Side-chain preferences of a minibinder against PTS sugar transporter subunit IIB

The site considered here on PTS sugar transporter subunit IIB poses a problem of mixed chemistry. Leucine, phenylalanine, methionine and isoleucine side chains lie among asparagines and lysines, so a binder has to cover nonpolar surface while accommodating polar groups that would otherwise face water.

The target sequence is: MKIMAICGSGLGSSFMVEMNIKKVLKKLDIEAEVEHSDLSSAIPDTADLFVMAKDIADSARIPDDKLVVLSNIIDINELETKLRVYFQLK

The starting design, a 93-residue minibinder, is: SLAALLRDYAKLFHLVDAFRDRLQGMARQGYSADAVKEFTDDFKEAIREAVEKWRKKHGVSKREAQRLLNELYRMIDAISAEIRREVRELESQ

Modelled complex:
């Protein structure tokens, strides 16, 4: 399974979202390949799940069932909650 | 190539600049000094992994990669200490 962290600008934001995804996946005991990239690379077939900020999600042409949207990309609790929903965990 | 090596090298320092911006954002959003420290520790581990990927991709010696990592760690630790001090001062007001 492949998860992509997407940011509209700047290398650092998507890198840090990727970092937080890896931390949450480790806590949840989920194995997945995690990468980061820019919005221009966000093509639905390139990953199983895309994680991105709310401000760019409307510009992304990603189906809702492949998309996790974050209102605050530094809030790791928000990320964990939304990933638990995606993976159907309690 | 040498050009690709230098571009990837520069990207590592740009990540530290982005880290500073992120920590400043955490301070403005009212995150605790402990939360800033935890994020810092996570970032240092991610940077260690990025340096290891850089080392392997470009055939850099372990000694040179360690020197780069130590320099990045010094920068990261200095930024974190500055922000944690600022956050603690705000908490005392």
């Amino acid at each position: 399974m492949k998860i992509m962290a997407i940011c509209g600008s700047g290398l650092g934001s998507s890198f840090m979202v990727e970092m937080n995804i890896k931390k949450v996946l480790k806590k949840l005991d989920i194995e997945a390949e995690v990468e980061h990239s820019d919005l221009s690379s966000a093509i639905p077939d390139t990953a199983d799940l895309f994680v991105m900020a709310k401000d760019i999600a409307d510009s992304a042409r990603i189906p809702d069932d492949k998309l996790v949207v974050l209102s605050n990309i530094i809030d790791i609790n928000e990320l964990e909650t939304k990933l638990r929903v995606y993976f159907q965990l309690k | 190539s040498l050009a690709a090596l230098l571009r990837d090298y520069a990207k590592l320092f740009h990540l530290v600049d982005a880290f500073r911006d992120r920590l400043q954002g955490m301070a403005r959003q009212g995150y605790s000094a402990d939360a800033v420290k935890e994020f810092t520790d996570d970032f240092k581990e991610a940077i260690r992994e990025a340096v290891e990927k850089w080392r392997k991709k470009h055939g850099v010696s372990k000694r040179e990669a360690q020197r780069l990592l130590n320099e990045l760690y010094r920068m990261i630790d200095a930024i974190s200490a500055e922000i944690r001090r600022e956050v603690r001062e705000l908490e005392s007001q």

The binder meets the target through its first two helices and the loop between them. Each trial makes one replacement in the working design, the best variant up to that point, and is compared with it. All structures, and all effects on binding, are computed rather than measured.

(1) In silico, D42->M should sharply lower affinity for the target. On binder helix 2, D42 lies against target M19 and K23 and forms a salt bridge with the lysine. Methionine cannot pair with that charge, which may explain the loss, although the variant has no reliably predicted binding position to inspect.

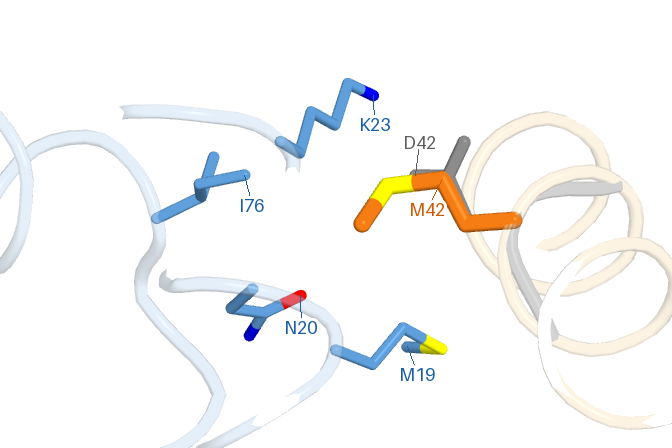
D42->M is overlaid on the working design's pose near target M19, N20 and K23, with the old side chain gray, the new one orange and target residues blue. The close-ups each come from a single predicted structure, whose polar contacts are dashed; some don't hold up in repeat predictions, and the text doesn't count them.

(2) On this prediction, D42->K would make binding far weaker. The replacement puts a positive charge where aspartate pairs with target K23. Repulsion is a plausible cause, but the modelled complex is too uncertain to show it.

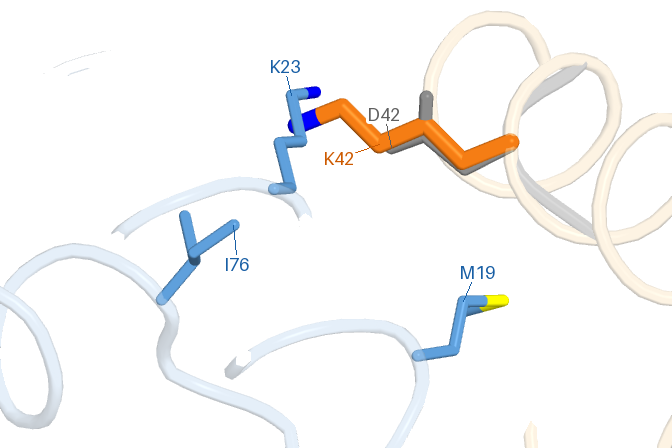
D42->K is superimposed on the working design's pose beside target M19 and K23.

(3) The computed consequence of D42->V for complex formation is a large loss. Valine is close to aspartate in size but uncharged, and its branched side chain is poorly suited to a helix. Again the binder cannot be placed with confidence. What these replacements share is removal of the carboxylate facing target K23, and the working design keeps D42.

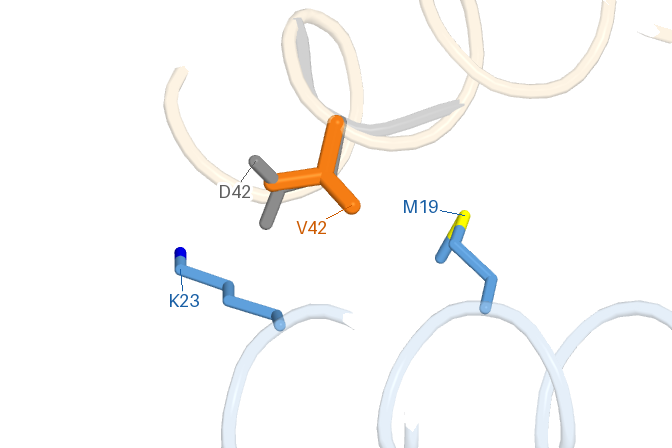
D42->V is laid onto the working design's pose next to target M19 and K23.

(4) F39->W is expected to lower affinity. At this helix 2 position, phenylalanine and tryptophan both rest against target M16 and M19, so the contacts do not explain the difference. The larger indole may simply fit the space less comfortably.

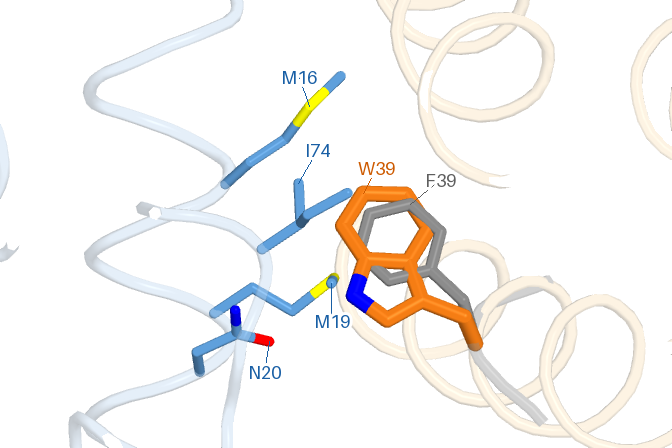
F39->W is shown with target M16, M19, N20 and I74.

(5) As modelled, Y31->T would weaken binding. From the binder's loop, Y31 hydrogen-bonds to target N72 and leans on target I74. Threonine makes no lasting contact, and the hydrogen bond from binder Q29 to target N72 also disappears. The tyrosine may therefore steady its neighbor as well as reach the target itself.

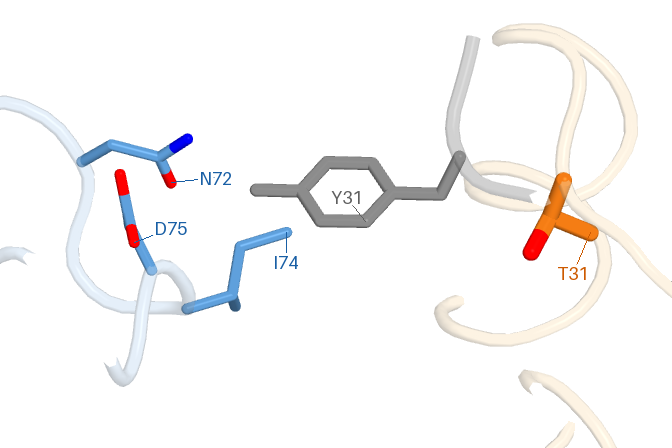
Y31->T appears beside target N72, I74 and D75.

(6) For K11->Y, the predicted consequence is a gain in binding. The lysine on helix 1 only packs against target L11. Tyrosine retains that contact and adds hydrogen bonds to the backbone of target L11 and to target H36, probably because its rigid ring holds a hydroxyl within reach of both. Although binder R22 loses its hydrogen bond to target S13, the balance is favorable and Y11 enters the working design.

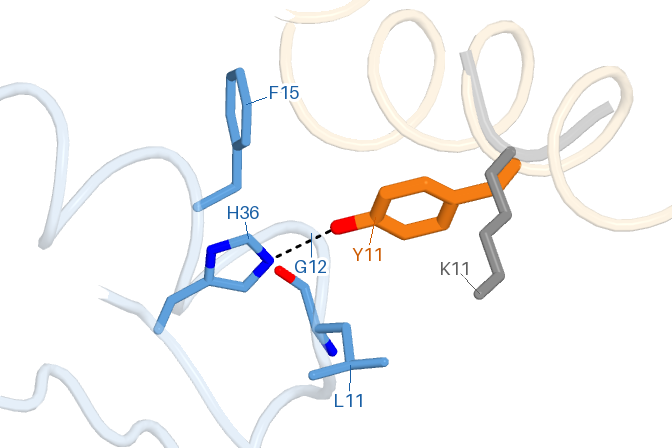
K11->Y is shown among target L11, G12, F15 and H36.

(7) In silico, Y11->V should reduce affinity. Valine still touches target L11, but its side chain cannot hydrogen-bond to that residue's backbone or to target H36. Since lysine, valine and tyrosine all make the nonpolar contact, tyrosine's advantage probably lies in its polar interactions, perhaps aided by the ring's broader surface.

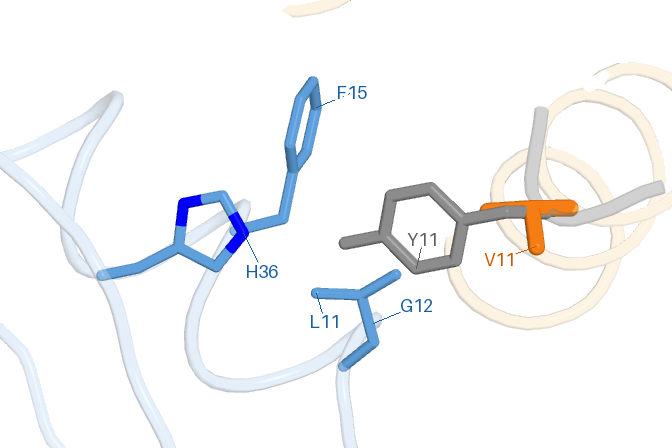
Y11->V is drawn with target L11, G12, F15 and H36.

(8) Y31->R would, by calculation, make binding much weaker. Arginine gives up the tyrosine's contact with target I74 and finds no stable partner. The disturbance spreads: binder Q29, F43 and I47 lose their respective contacts with target N72, M16 and F15. A salt bridge gained between binder E49 and target K22 apparently cannot compensate. A long, charged chain seems a poor substitute for the ring.

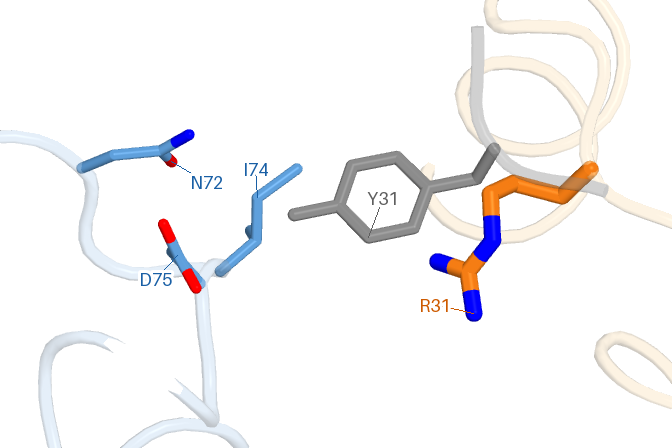
Y31->R is seen alongside target N72, I74 and D75.

(9) R22->V brings a computed gain in complex formation. On helix 1, arginine lies against target M16, I73 and I74, whereas valine reaches only M16. The reduced contact does not itself explain an improvement. One possibility is that holding a charged, flexible arginine against nonpolar surface costs more than its packing returns. V22 is carried forward with Y11.

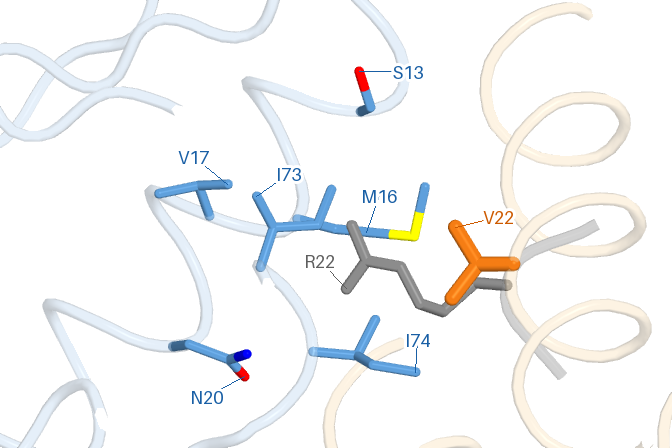
R22->V is shown with target residues including M16, N20, I73 and I74.

(10) M26->W is predicted to lower affinity greatly. Both side chains contact target I74 from helix 1, but with tryptophan present, binder Y31 loses its contact with I74 and binder Q29 its hydrogen bond to target N72. The bulky indole appears to keep its own contact at its neighbors' expense.

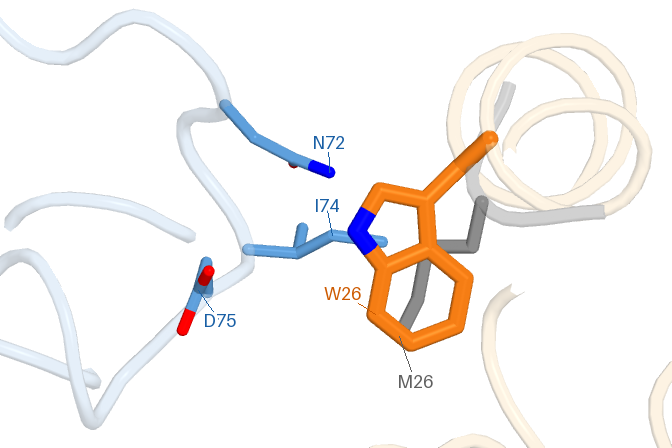
M26->W is shown near target N72, I74 and D75, with the earlier binder laid onto the variant's pose.

(11) On this prediction, D17->A would leave binding about the same. Neither residue makes a persistent contact with the target from this helix 1 position. Unlike that of binder D42, this carboxylate has no partner across the interface, which probably explains why it is dispensable. The working design retains D17.

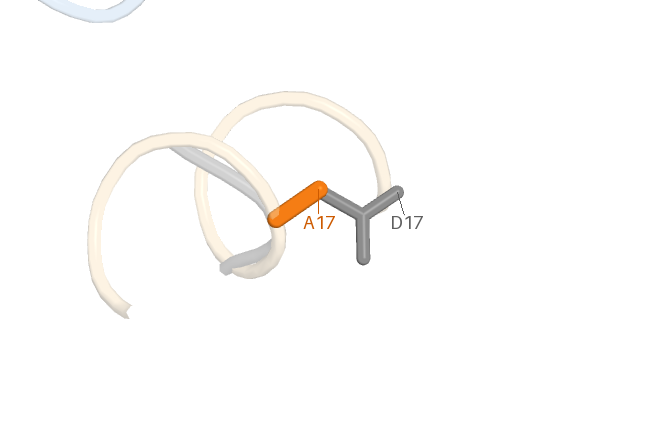
D17->A is shown with no target residue near enough to draw.

(12) The modelled consequence of A27->K is essentially no difference in binding. This helix 1 position adjoins binder M26, yet neither alanine nor lysine steadily engages the target. The added length and charge are presumably accommodated by solvent, and the replacement is not adopted.

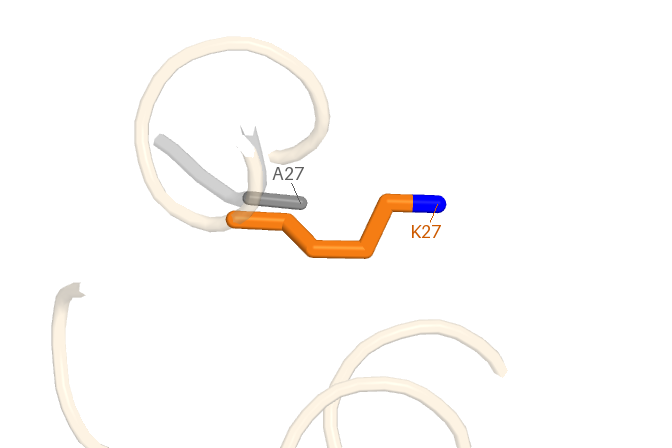
A27->K is shown on the binder, with no target residue within drawing distance.

(13) In silico, V22->Y should raise affinity for the target. Tyrosine keeps valine's contact with target M16, extends to target I74 and hydrogen-bonds to target N20. Binder Q29 also gains contact with I74, while binder D42 loses its packing against target M19 and K23, keeping the salt bridge, and binder I47 parts from target F15. An uncharged ring with a polar tip seems well matched to a nonpolar patch bordered by asparagine. Y22 joins the working design.

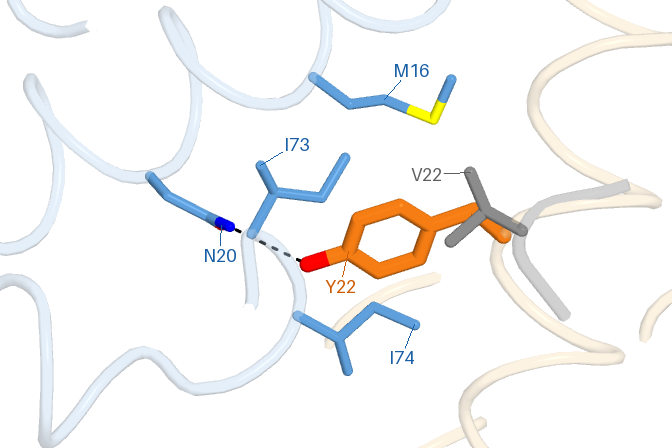
V22->Y appears among target M16, N20, I73 and I74.

(14) As calculated, D42->Y would make binding weaker. Tyrosine lies against target M19 and K23 and hydrogen-bonds to the M19 backbone, but it forfeits the salt bridge to K23. That these new contacts fail to make up the difference supports the inference that charge is what matters most at this position.

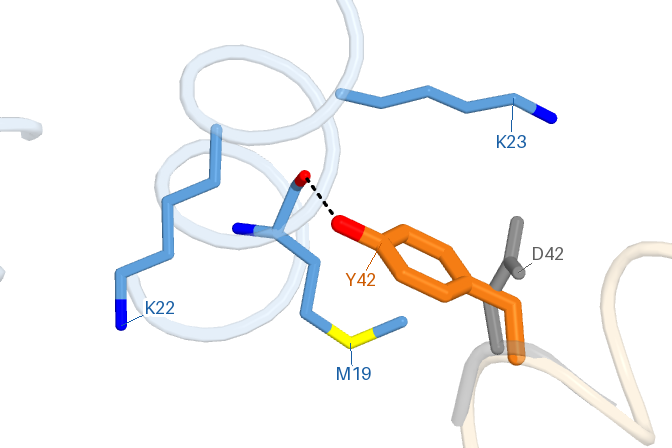
D42->Y is drawn beside target M19, K22 and K23.

(15) H14->S has no appreciable predicted consequence for complex formation. The histidine on helix 1 only grazes target G12, and serine makes no sustained contact. There seems to be little to lose at this margin of the interface, and H14 stays.

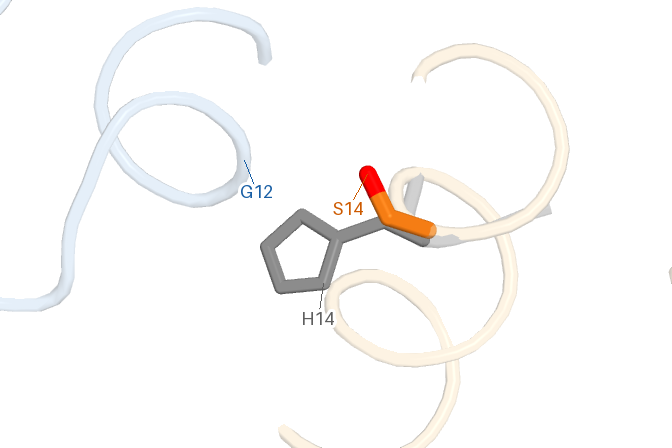
H14->S is shown next to target G12.

(16) Q29->L is expected to lower affinity severely. Near the end of helix 1, glutamine touches target I74 and hydrogen-bonds to target N72. Leucine, of similar size, preserves only the I74 contact. The comparison points to the amide's hydrogen bond as important, consistent with its disappearance in the unfavorable trials 5, 8 and 10.

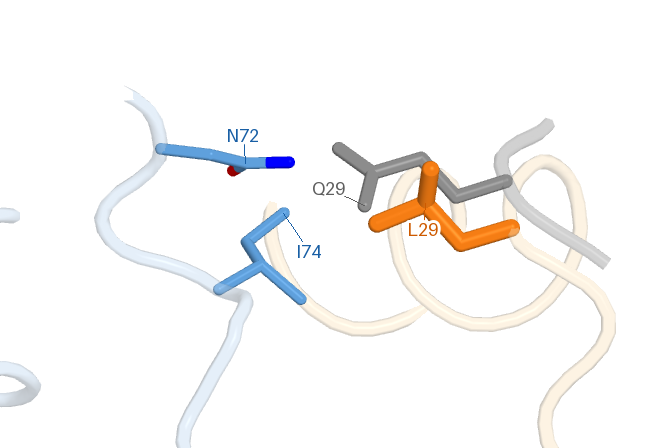
Q29->L is seen with target N72 and I74.

(17) In the model, Y31->V would weaken binding. In the current working design, Y31 packs against target I74 and hydrogen-bonds to its backbone. Valine does neither, and a new hydrogen bond from binder Y22 to the backbone of target I73 does not offset the loss. Like threonine, valine is probably too short to span the gap.

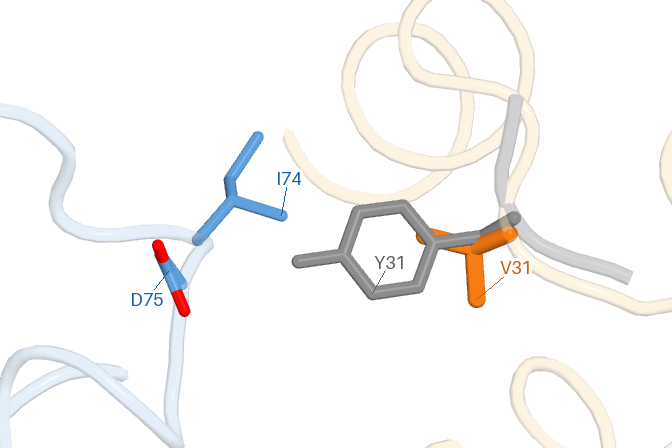
Y31->V appears next to target I74 and D75.

(18) For F39->G, the computed consequence is about no change in binding, even though the ring's contacts with target M16 and M19 vanish. Neighbors may compensate: binder F19 now meets target M16, and binder D42 settles against target M19 and K23, although binder Q29 loses touch with target I74. The position appears to tolerate a smaller residue better than a larger one. The working design keeps F39.

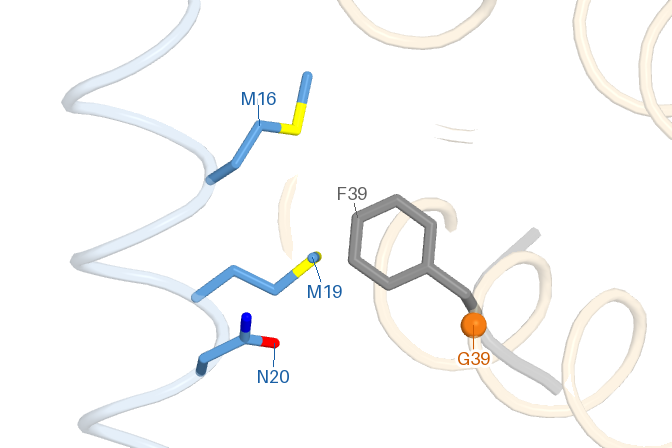
F39->G is shown with target M16, M19 and N20.

The best design in the series carries K11->Y/R22->Y relative to the start and is predicted to bind far more strongly, with a confidently modelled interface. Its sequence is: SLAALLRDYAYLFHLVDAFRDYLQGMARQGYSADAVKEFTDDFKEAIREAVEKWRKKHGVSKREAQRLLNELYRMIDAISAEIRREVRELESQ

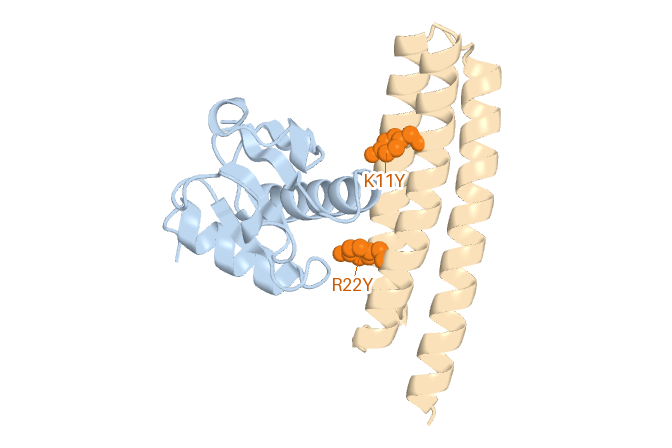
The final complex is shown with the target pale blue, the binder pale orange and the side chains that differ from the start as orange spheres.

The predictions favor a binder that combines nonpolar packing with well-placed polar groups. Tyrosine is the preferred residue among those tried at binder position 11, facing target L11 and H36; at position 22, facing target M16, N20 and I74; and at position 31, against target I74. Binder position 29 favors an amide that can hydrogen-bond to target N72, and position 42 a carboxylate that can pair with target K23. Binder L15, F43 and A46 together cover target F15, M16 and M19, although no trial tests them.

The same predictions argue against neutralizing or reversing the charge at binder position 42, removing the amide at 29, placing arginine at 22 or 31, shortening the side chain at 11 or 31, and introducing tryptophan at 26 or 39. Binder positions 14, 17 and 27 are indifferent to the replacements tried, and the ring at 39 appears dispensable. Overall, predicted binding to this target seems to depend more on the chemical match of each contact than on added bulk.